The target was an HTH arsR-type domain-containing protein from Anaerolineaceae.

Its sequence: MPENDLKPVFDVNDLQTMKVLVSRLRLKVLRVLIDQPSTIREVARELNIPPNRLYYHFSLLEQCGAIRVVETRLIAGILENRYRAVARKYQVKPDLLEEELGENTPVAKQSSLPSVEQEKSL

The starting minibinder: DEEDFLDEFERAMRAVAERAARAESPEELEAIEEEAERLMRENFREMAEYLDIIGFSPESMRAVLELNFRMNAELFRRFLRRLQ

In silico complex, binder last:
């Protein structure tokens, strides 16, 4: 296996991992890290947001295995990690939602929001 | 801090829910629902674009977008309940 290459595919096999990837911000982070190894500060600069908004999201991506540390440097007494995505393609296990949420559980309509008036009355 | 954990879309949806909790007329509620729908449509479109660029298969994209809708609807309901 090429040591510096991304894996061909990252398999999403559980709902927790899927929930980590269901986030516009985390997908933006992942996109940057697919393109190049980066520190949290470098990603924050690329996305034009404060770095303090990214630490939690990096931790979620790392815990589910979608990104990994590829370099650690000591800068002014503080360890700084450089991350990379582990793969360039992503696949969700077929029927994962149905298995985790049950076939008899109604799936919310894709184009509808709950009515605000109905939610307030509940 | 909860704000540090929310992304931009989630913060916008919380703000919409806060306005909804304070709304006093059907016209205000209708405007708020229109804004929520616009935010949801924009989020859906951007999610779909990023999933495609990142390399999700079409079936994987559909699964993620379906879960995204369910999670966003539940998030909005949670925001509304916390304000009541």
């Amino acid at each position: 296996m090429p040591e510096n290459d991304l894996k061909p595919v990252f398999d999403v096999n559980d709902l927790q991992t899927m929930k980590v990837l269901v986030s516009r911000l985390r997908l933006k982070v992942l996109r940057v890290l697919i393109d190049q190894p980066s520190t949290i500060r470098e990603v924050a600069r690329e996305l034009n947001i404060p770095p303090n908004r990214l630490y939690y999201h990096f931790s979620l991506l790392e815990q589910c295995g979608a990104i990994r540390v590829v370099e650690t440097r000591l800068i002014a007494g503080i360890l700084e990690n450089r991350y990379r995505a582990v793969a360039r393609k992503y696949q969700v296990k077929p029927d994962l939602l149905e298995e985790e949420l049950g076939e008899n559980t109604p799936v919310a309509k894709q184009s509808s929001l709950p009515s605000v008036e109905q939610e307030k009355s509940l | 801090d909860e704000e540090d954990f929310l992304d931009e879309f989630e913060r916008a949806m919380r703000a919409v829910a806060e306005r909804a909790a304070r709304a006093e007329s059907p016209e205000e509620l209708e405007a708020i629902e229109e804004e929520a729908e616009r935010l949801m449509r924009e989020n859906f479109r951007e999610m779909a674009e990023y999933l495609d660029i990142i390399g999700f298969s079409p079936e994987s994209m559909r699964a993620v977008l379906e879960l995204n809708f369910r999670m966003n609807a539940e998030l909005f309901r949670r925001f509304l309940r916390r304000l009541q």

Every structure and outcome described here was predicted by a structural model, and none was verified by experiment.

The first step, A20F/E66M/R70A/Q84D, was expected to weaken binding greatly. On the binder's third helix, Glu66 had rested against the target's Leu97, and Arg70 against its Leu101. Met66 only grazed target Leu113, the other new residues held no lasting contact, and the binder shifted position. Long charged side chains can cover a leucine with their carbon stems, so losing that cover may have mattered, though no single mutation could be blamed. The starting design remained the template, the best design so far and the base for the next step.

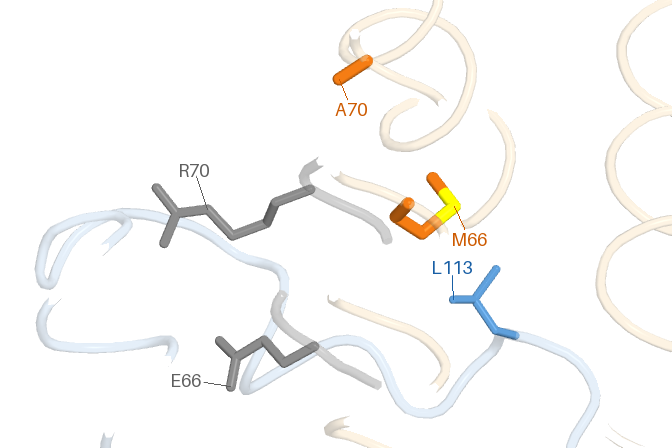
E66M and R70A with target Leu113, the old binder laid onto the new pose, with old side chains gray, new ones orange and target residues blue. These views use one predicted model apiece and draw its polar contacts as dashes; only those that persist from model to model count as bonds in the text.

According to the structural model, A63Q/A73H increased binding to the target. Both positions lay on the binder's third helix. Ala63 had scarcely reached the target, whereas Gln63 settled against its Val92, Asp95 and Leu97 and hydrogen-bonded to the backbone of Lys93, Leu96 and Leu97. His73 kept alanine's contact with target Pro114, added Leu113 and bonded to the backbone of Ser112. Longer polar side chains plausibly helped by reaching exposed backbone groups, though the credit could not be divided. This design became the template.

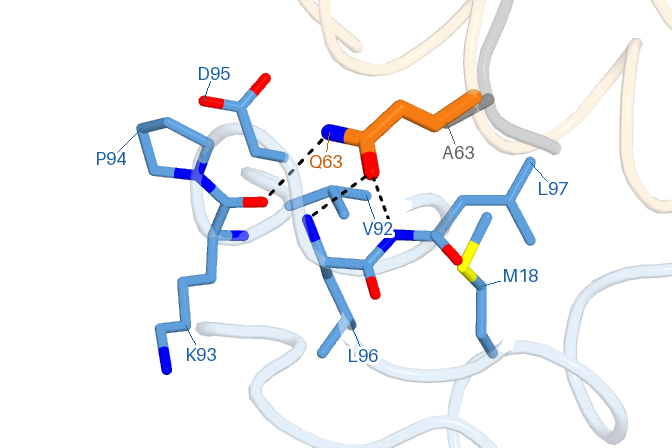
A63Q with target Met18 and the stretch from Val92 to Leu97.

The next step tried R41E/M47N, and binding dropped sharply, per the model. Met47, on the binder's second helix, had nestled among target Val22, Ser23, Arg24 and Leu27, while binder Arg41 had no regular partner. After the mutations, the binder could not be placed reliably. Putting a short, polar asparagine where a flexible, greasy methionine had been seemed the likelier cause, although the charge reversal could have contributed. Neither mutation was kept.

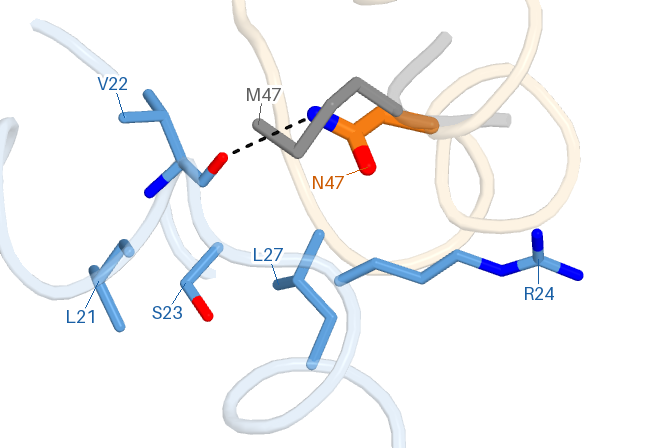
M47N with target Leu21, Val22, Ser23, Arg24 and Leu27.

For F5K/I54L, predicted binding was higher. In the binder's opening loop, Lys5 lay against target Tyr56 as phenylalanine had, and added a backbone hydrogen bond to His57. Its neighbour Asp4 gained packing and a hydrogen bond with target Asn52, plus a salt bridge with Arg53. On the second helix, Leu54 kept target Leu27 and Leu30 but let go of Arg31 and Ile34. The gain may therefore have come from a better anchored loop, though neither mutation was tested alone. Both entered the template.

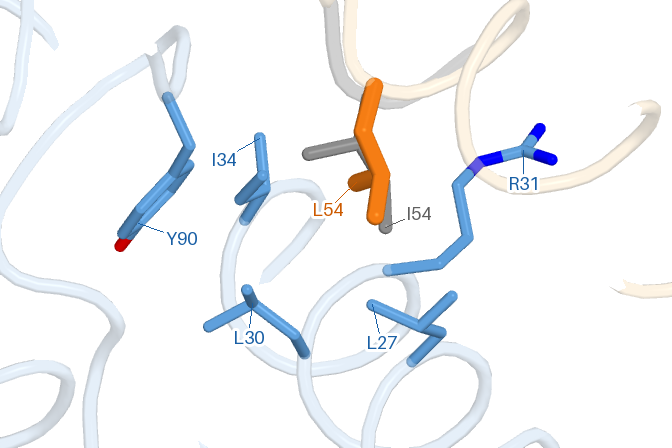
I54L with target Leu27, Leu30, Arg31, Ile34 and Tyr90.

As far as predicted binding went, M47I/S60L was highly detrimental. Binder Ile47 touched the same target residues as methionine had. On the third helix, Leu60 still met target Val92 and added Pro94, but could not make serine's hydrogen bond to the Val92 backbone. That missing bond, or a poorer fit of the branched isoleucine, might explain the loss. The template stayed as it was.

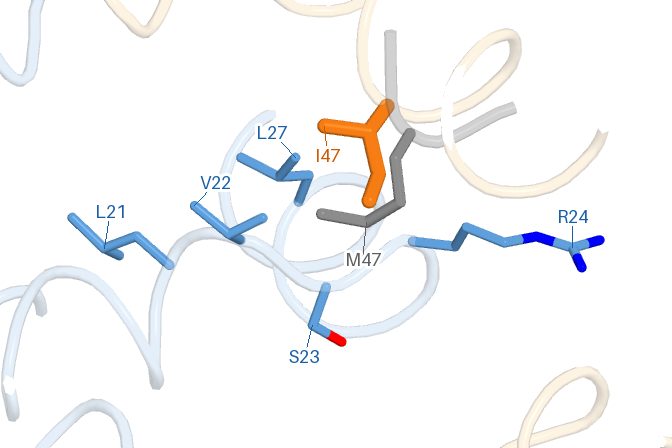
M47I with target Leu21 through Arg24, and Leu27.

F44Y/M47H was expected to weaken binding severely, and was discarded. On the binder's second helix, Phe44 had only brushed target Gln110, while Met47 had been well seated between target Val22 and Leu27. The mutant gave no trustworthy arrangement of the complex. Both polar replacements at 47 had now ended this way, suggesting a need for a nonpolar side chain, although each had come with another mutation.

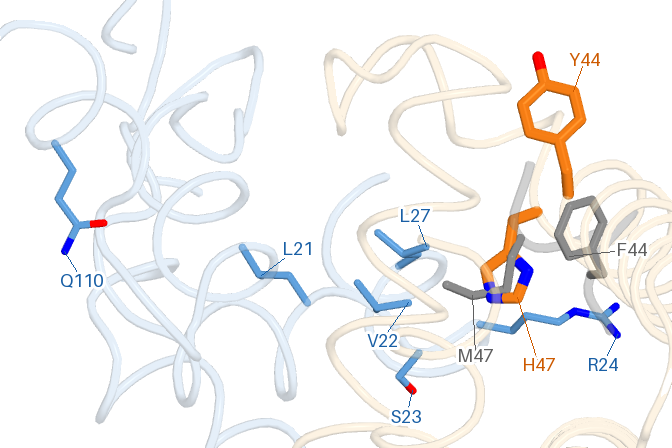
M47H and F44Y with target Leu21 through Arg24, Leu27 and Gln110.

According to the model, L54W/F76R greatly decreased binding. Binder Trp54 kept target Leu27 but exchanged Leu30 for Leu21 and Val22, and Arg76, on the third helix, lost phenylalanine's contact with target Val116. The binder moved, and its Asp4 lost the salt bridge to target Arg53. The large indole ring may not have fitted where leucine had. The template was unchanged.

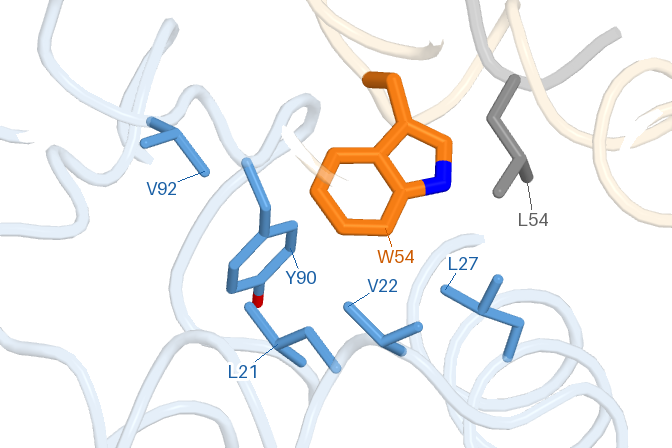
L54W with target Leu21, Val22, Leu27, Tyr90 and Val92, the old binder laid onto the new pose.

Another step tried D4L/L51I/L67S/Q84K, and modelled binding fell steeply. Binder Leu4 still touched target Asn52 but could form neither aspartate's hydrogen bond nor its salt bridge. Ile51, on the second helix, lost target Leu27. Ser67, on the third, gave up leucine's seat among target Met18, Lys19, Val22 and Leu97, while the binder's terminal residue lost only glancing contacts. The pose shifted too. With polar and hydrophobic anchors removed together, the damage could not be apportioned, and nothing was carried forward.

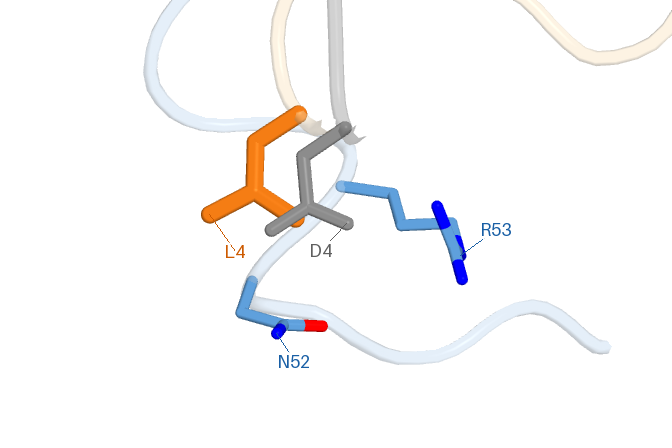
D4L with target Asn52 and Arg53.

For F9M/E33V/L51W/R70Y, computed binding was far lower, so the template stood. In the binder, Trp51 lost target Leu27 and Tyr70 lost target Leu101. Val33 traded packing against target Val116 for a faint touch on Gln110, and Met9, on the first helix, lost a marginal contact with target Arg24. As the binder shifted, its Phe56 also left target Leu21. A shape mismatch at 51 was one plausible cause among several.

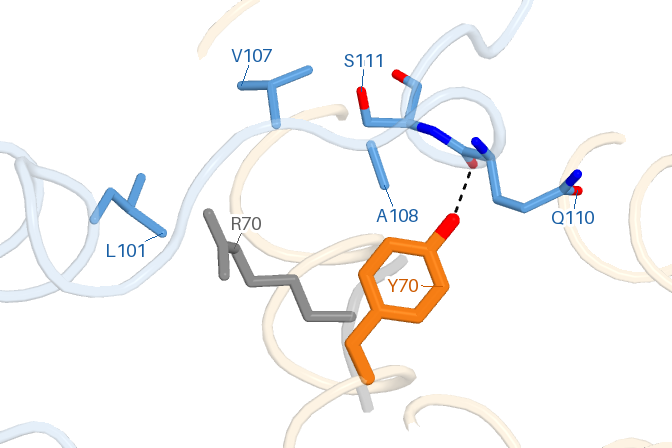
R70Y with target Leu101, Val107, Ala108, Gln110 and Ser111.

In terms of predicted binding, L54Y/R81N was strongly detrimental. Binder Tyr54 kept target Leu27 and hydrogen-bonded to the Leu21 backbone, but lost Leu30. Arg81, on the binder's third helix, had only skimmed target Glu119, and asparagine found no partner. The pose changed, separating binder Leu51 from target Leu27. As with tryptophan, a ring at 54 seemed to displace its neighbours, at a cost the new bond apparently did not repay. The pair was set aside.

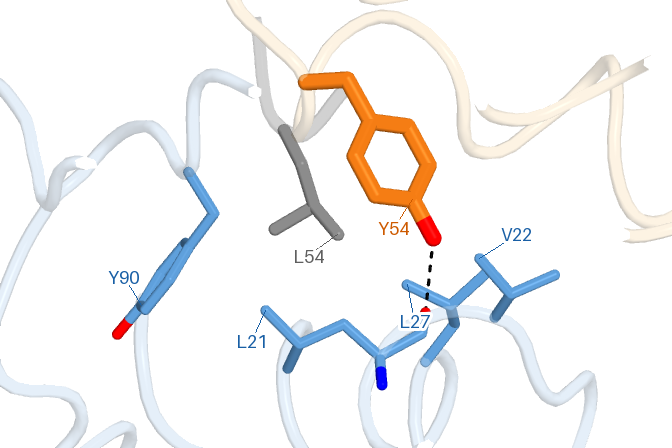
L54Y with target Leu21, Val22, Leu27 and Tyr90, the old binder superposed on the new pose.

K5R/R70H was expected to leave binding about as it was. Binder Arg5 preserved the packing with target Tyr56 and the backbone bond to His57, as suited another long, positive residue. His70 gave up target Leu101 and only grazed Pro106. This suggested that the Leu101 contact was dispensable, and probably not the main reason the earlier steps involving position 70 had fared badly. The template was retained.

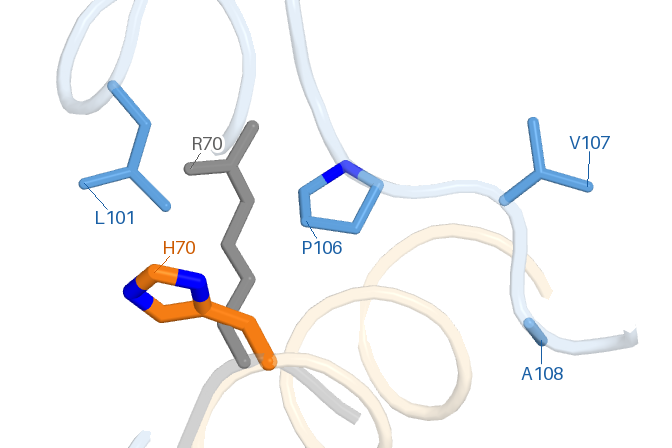
R70H with target Leu101, Pro106, Val107 and Ala108.

According to the model, L51M/F76Q decreased binding by a wide margin. Binder Met51 lost target Leu27, Gln76 lost target Val116, and in the shifted pose binder Phe56 came away from target Leu21 and Tyr90. Isoleucine, tryptophan and methionine at 51 had now all missed Leu27. Leucine's particular shape seemed to matter beyond its greasiness, although none of these replacements had come alone. Neither mutation was adopted.

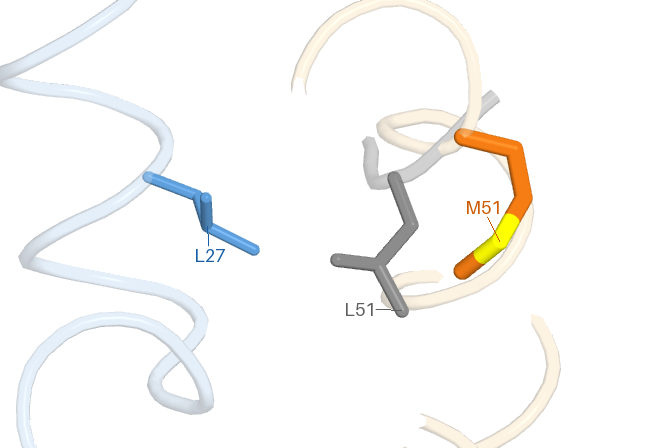
L51M with target Leu27.

When R41F/R77K was tried, binding held roughly steady, per the model. Binder position 41 had no persistent target contact as either residue. On the third helix, Lys77 lost arginine's salt bridge to target Glu119, while elsewhere binder Glu46 gained one with target Lys28. Either these offset each other or neither counted for much. The template did not change.

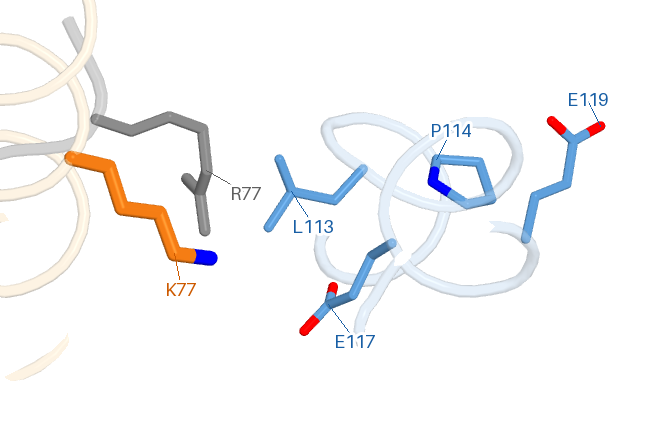
R77K with target Leu113, Pro114, Glu117 and Glu119.

For F69W/F76Y, predicted binding was essentially steady. On the binder's third helix, Phe69 had lain against target Lys109 and Gln110, whereas Trp69 met Leu113 and Pro114. Tyr76 lost target Val116, which hinted that this contact had not been decisive in the steps containing F76R or F76Q. The target's tail seemed able to accommodate different aromatic side chains without favoring one. The same template continued.

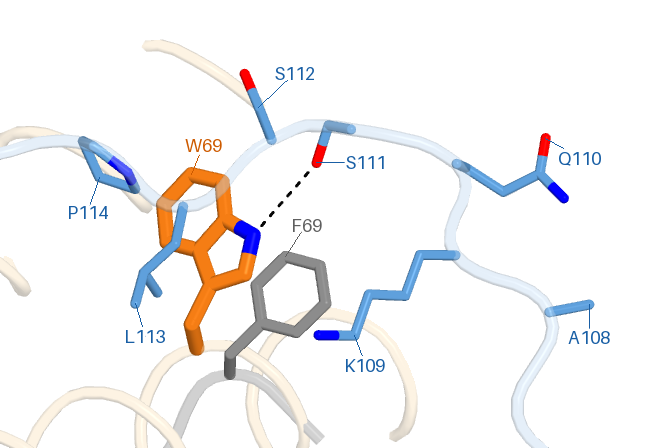
F69W with the target stretch from Ala108 to Pro114.

As far as modelled binding went, R11Y/A20G/F44L/L54Y was very detrimental. On the binder's first helix, Tyr11 removed a positive charge from beside target Arg53, which in principle eased repulsion, while Gly20 lost a backbone hydrogen bond to target Lys120. Leu44 gave up a slight touch on target Gln110. Tyr54 again bonded to the target's Leu21 backbone and lost Leu30, and again binder Leu51 left target Leu27. That repetition pointed toward the tyrosine without isolating it. All four mutations were dropped.

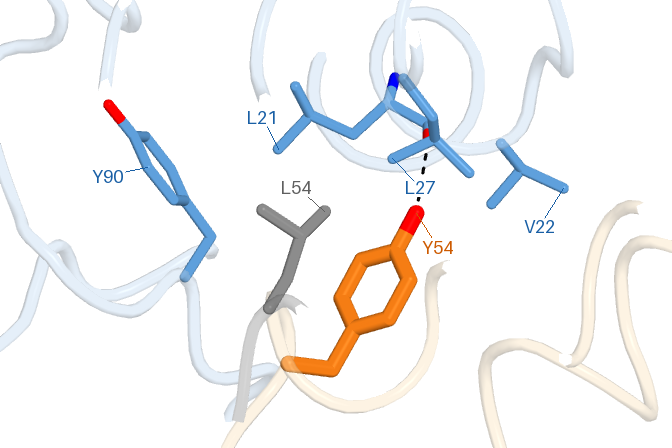
L54Y with target Leu21, Val22, Leu27 and Tyr90, the old binder overlaid on the new pose.

E8K/A20L was expected to weaken binding. On the binder's first helix, Lys8 lost glutamate's light contact with target Arg24, and Leu20 exchanged the backbone bond to target Lys120 for packing against Val116. Binder Asp4 also lost its packing with target Asn52 and its salt bridge to Arg53. Added positive charge near this basic part of the target may have unsettled the opening loop, though Leu20 could share the blame. The template stayed.

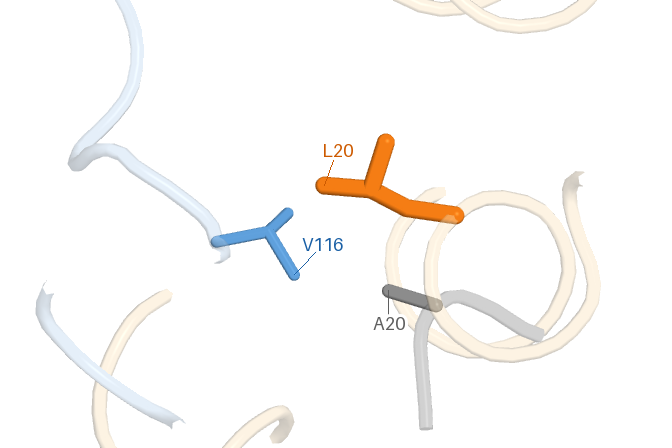
A20L with target Val116.

According to the structural model, E33I/Y50L/N72S/L80Y increased binding. On the binder's second helix, Leu50 kept tyrosine's contacts with target Leu27 and Lys28 and added Arg24, which also gained a hydrogen bond with binder Asn43. Ile33 met target Leu113, a natural hydrophobic partner, where glutamate had met Val116. Binder position 72 stayed out of contact, and Tyr80 lost target Glu119. Leucine may have fitted better against the arginine's stem, but the gain belonged to the group, and all four were kept.

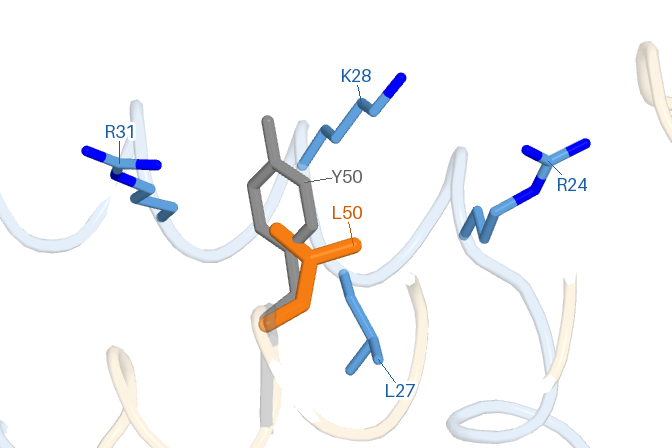
Y50L with target Arg24, Leu27, Lys28 and Arg31.

That design was the best overall. It carried F5K/E33I/Y50L/I54L/A63Q/N72S/A73H/L80Y, had a confidently modelled interface, and was predicted to bind far better than the start.

Its sequence: DEEDKLDEFERAMRAVAERAARAESPEELEAIIEEAERLMRENFREMAELLDILGFSPESMRQVLELNFRMSHELFRRFYRRLQ

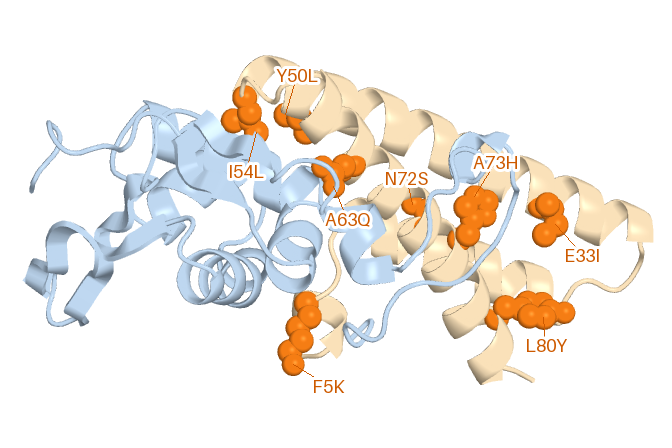
The whole final complex, with the target pale blue, the binder pale orange and side chains that differ from the start as orange spheres.

So what did this target want from a binder? The predictions favored a nonpolar, non-aromatic cluster around target Leu27, made of binder Met47, Leu50, Leu51 and Leu54. Beside it, binder Phe56 covered target Leu21 and Tyr90, and binder Leu67 and Met71 covered target Lys19 and Val22.

Around that core, they favored well-placed polar groups. Binder Ser60 and Gln63 bonded to the target backbone between Val92 and Leu97, acidic Asp4 and Glu46 paired with target Arg53 and Arg24 respectively, and either lysine or arginine served at binder position 5. Contacts with the target's tail appeared more forgiving, with binder Ile33, Met40, His73 and Phe76 ending up around target Leu113.

Since mutations always came in groups, the cautions were inferences too. The predictions argued against polar or branched replacements for the binder's Met47, against exchanging Leu51 even for a similar residue, and against bulky rings at 54. They also disfavored designs that made position 67 small and polar, or that traded the hydrogen bonds of Asp4 or Ser60 for hydrophobic bulk.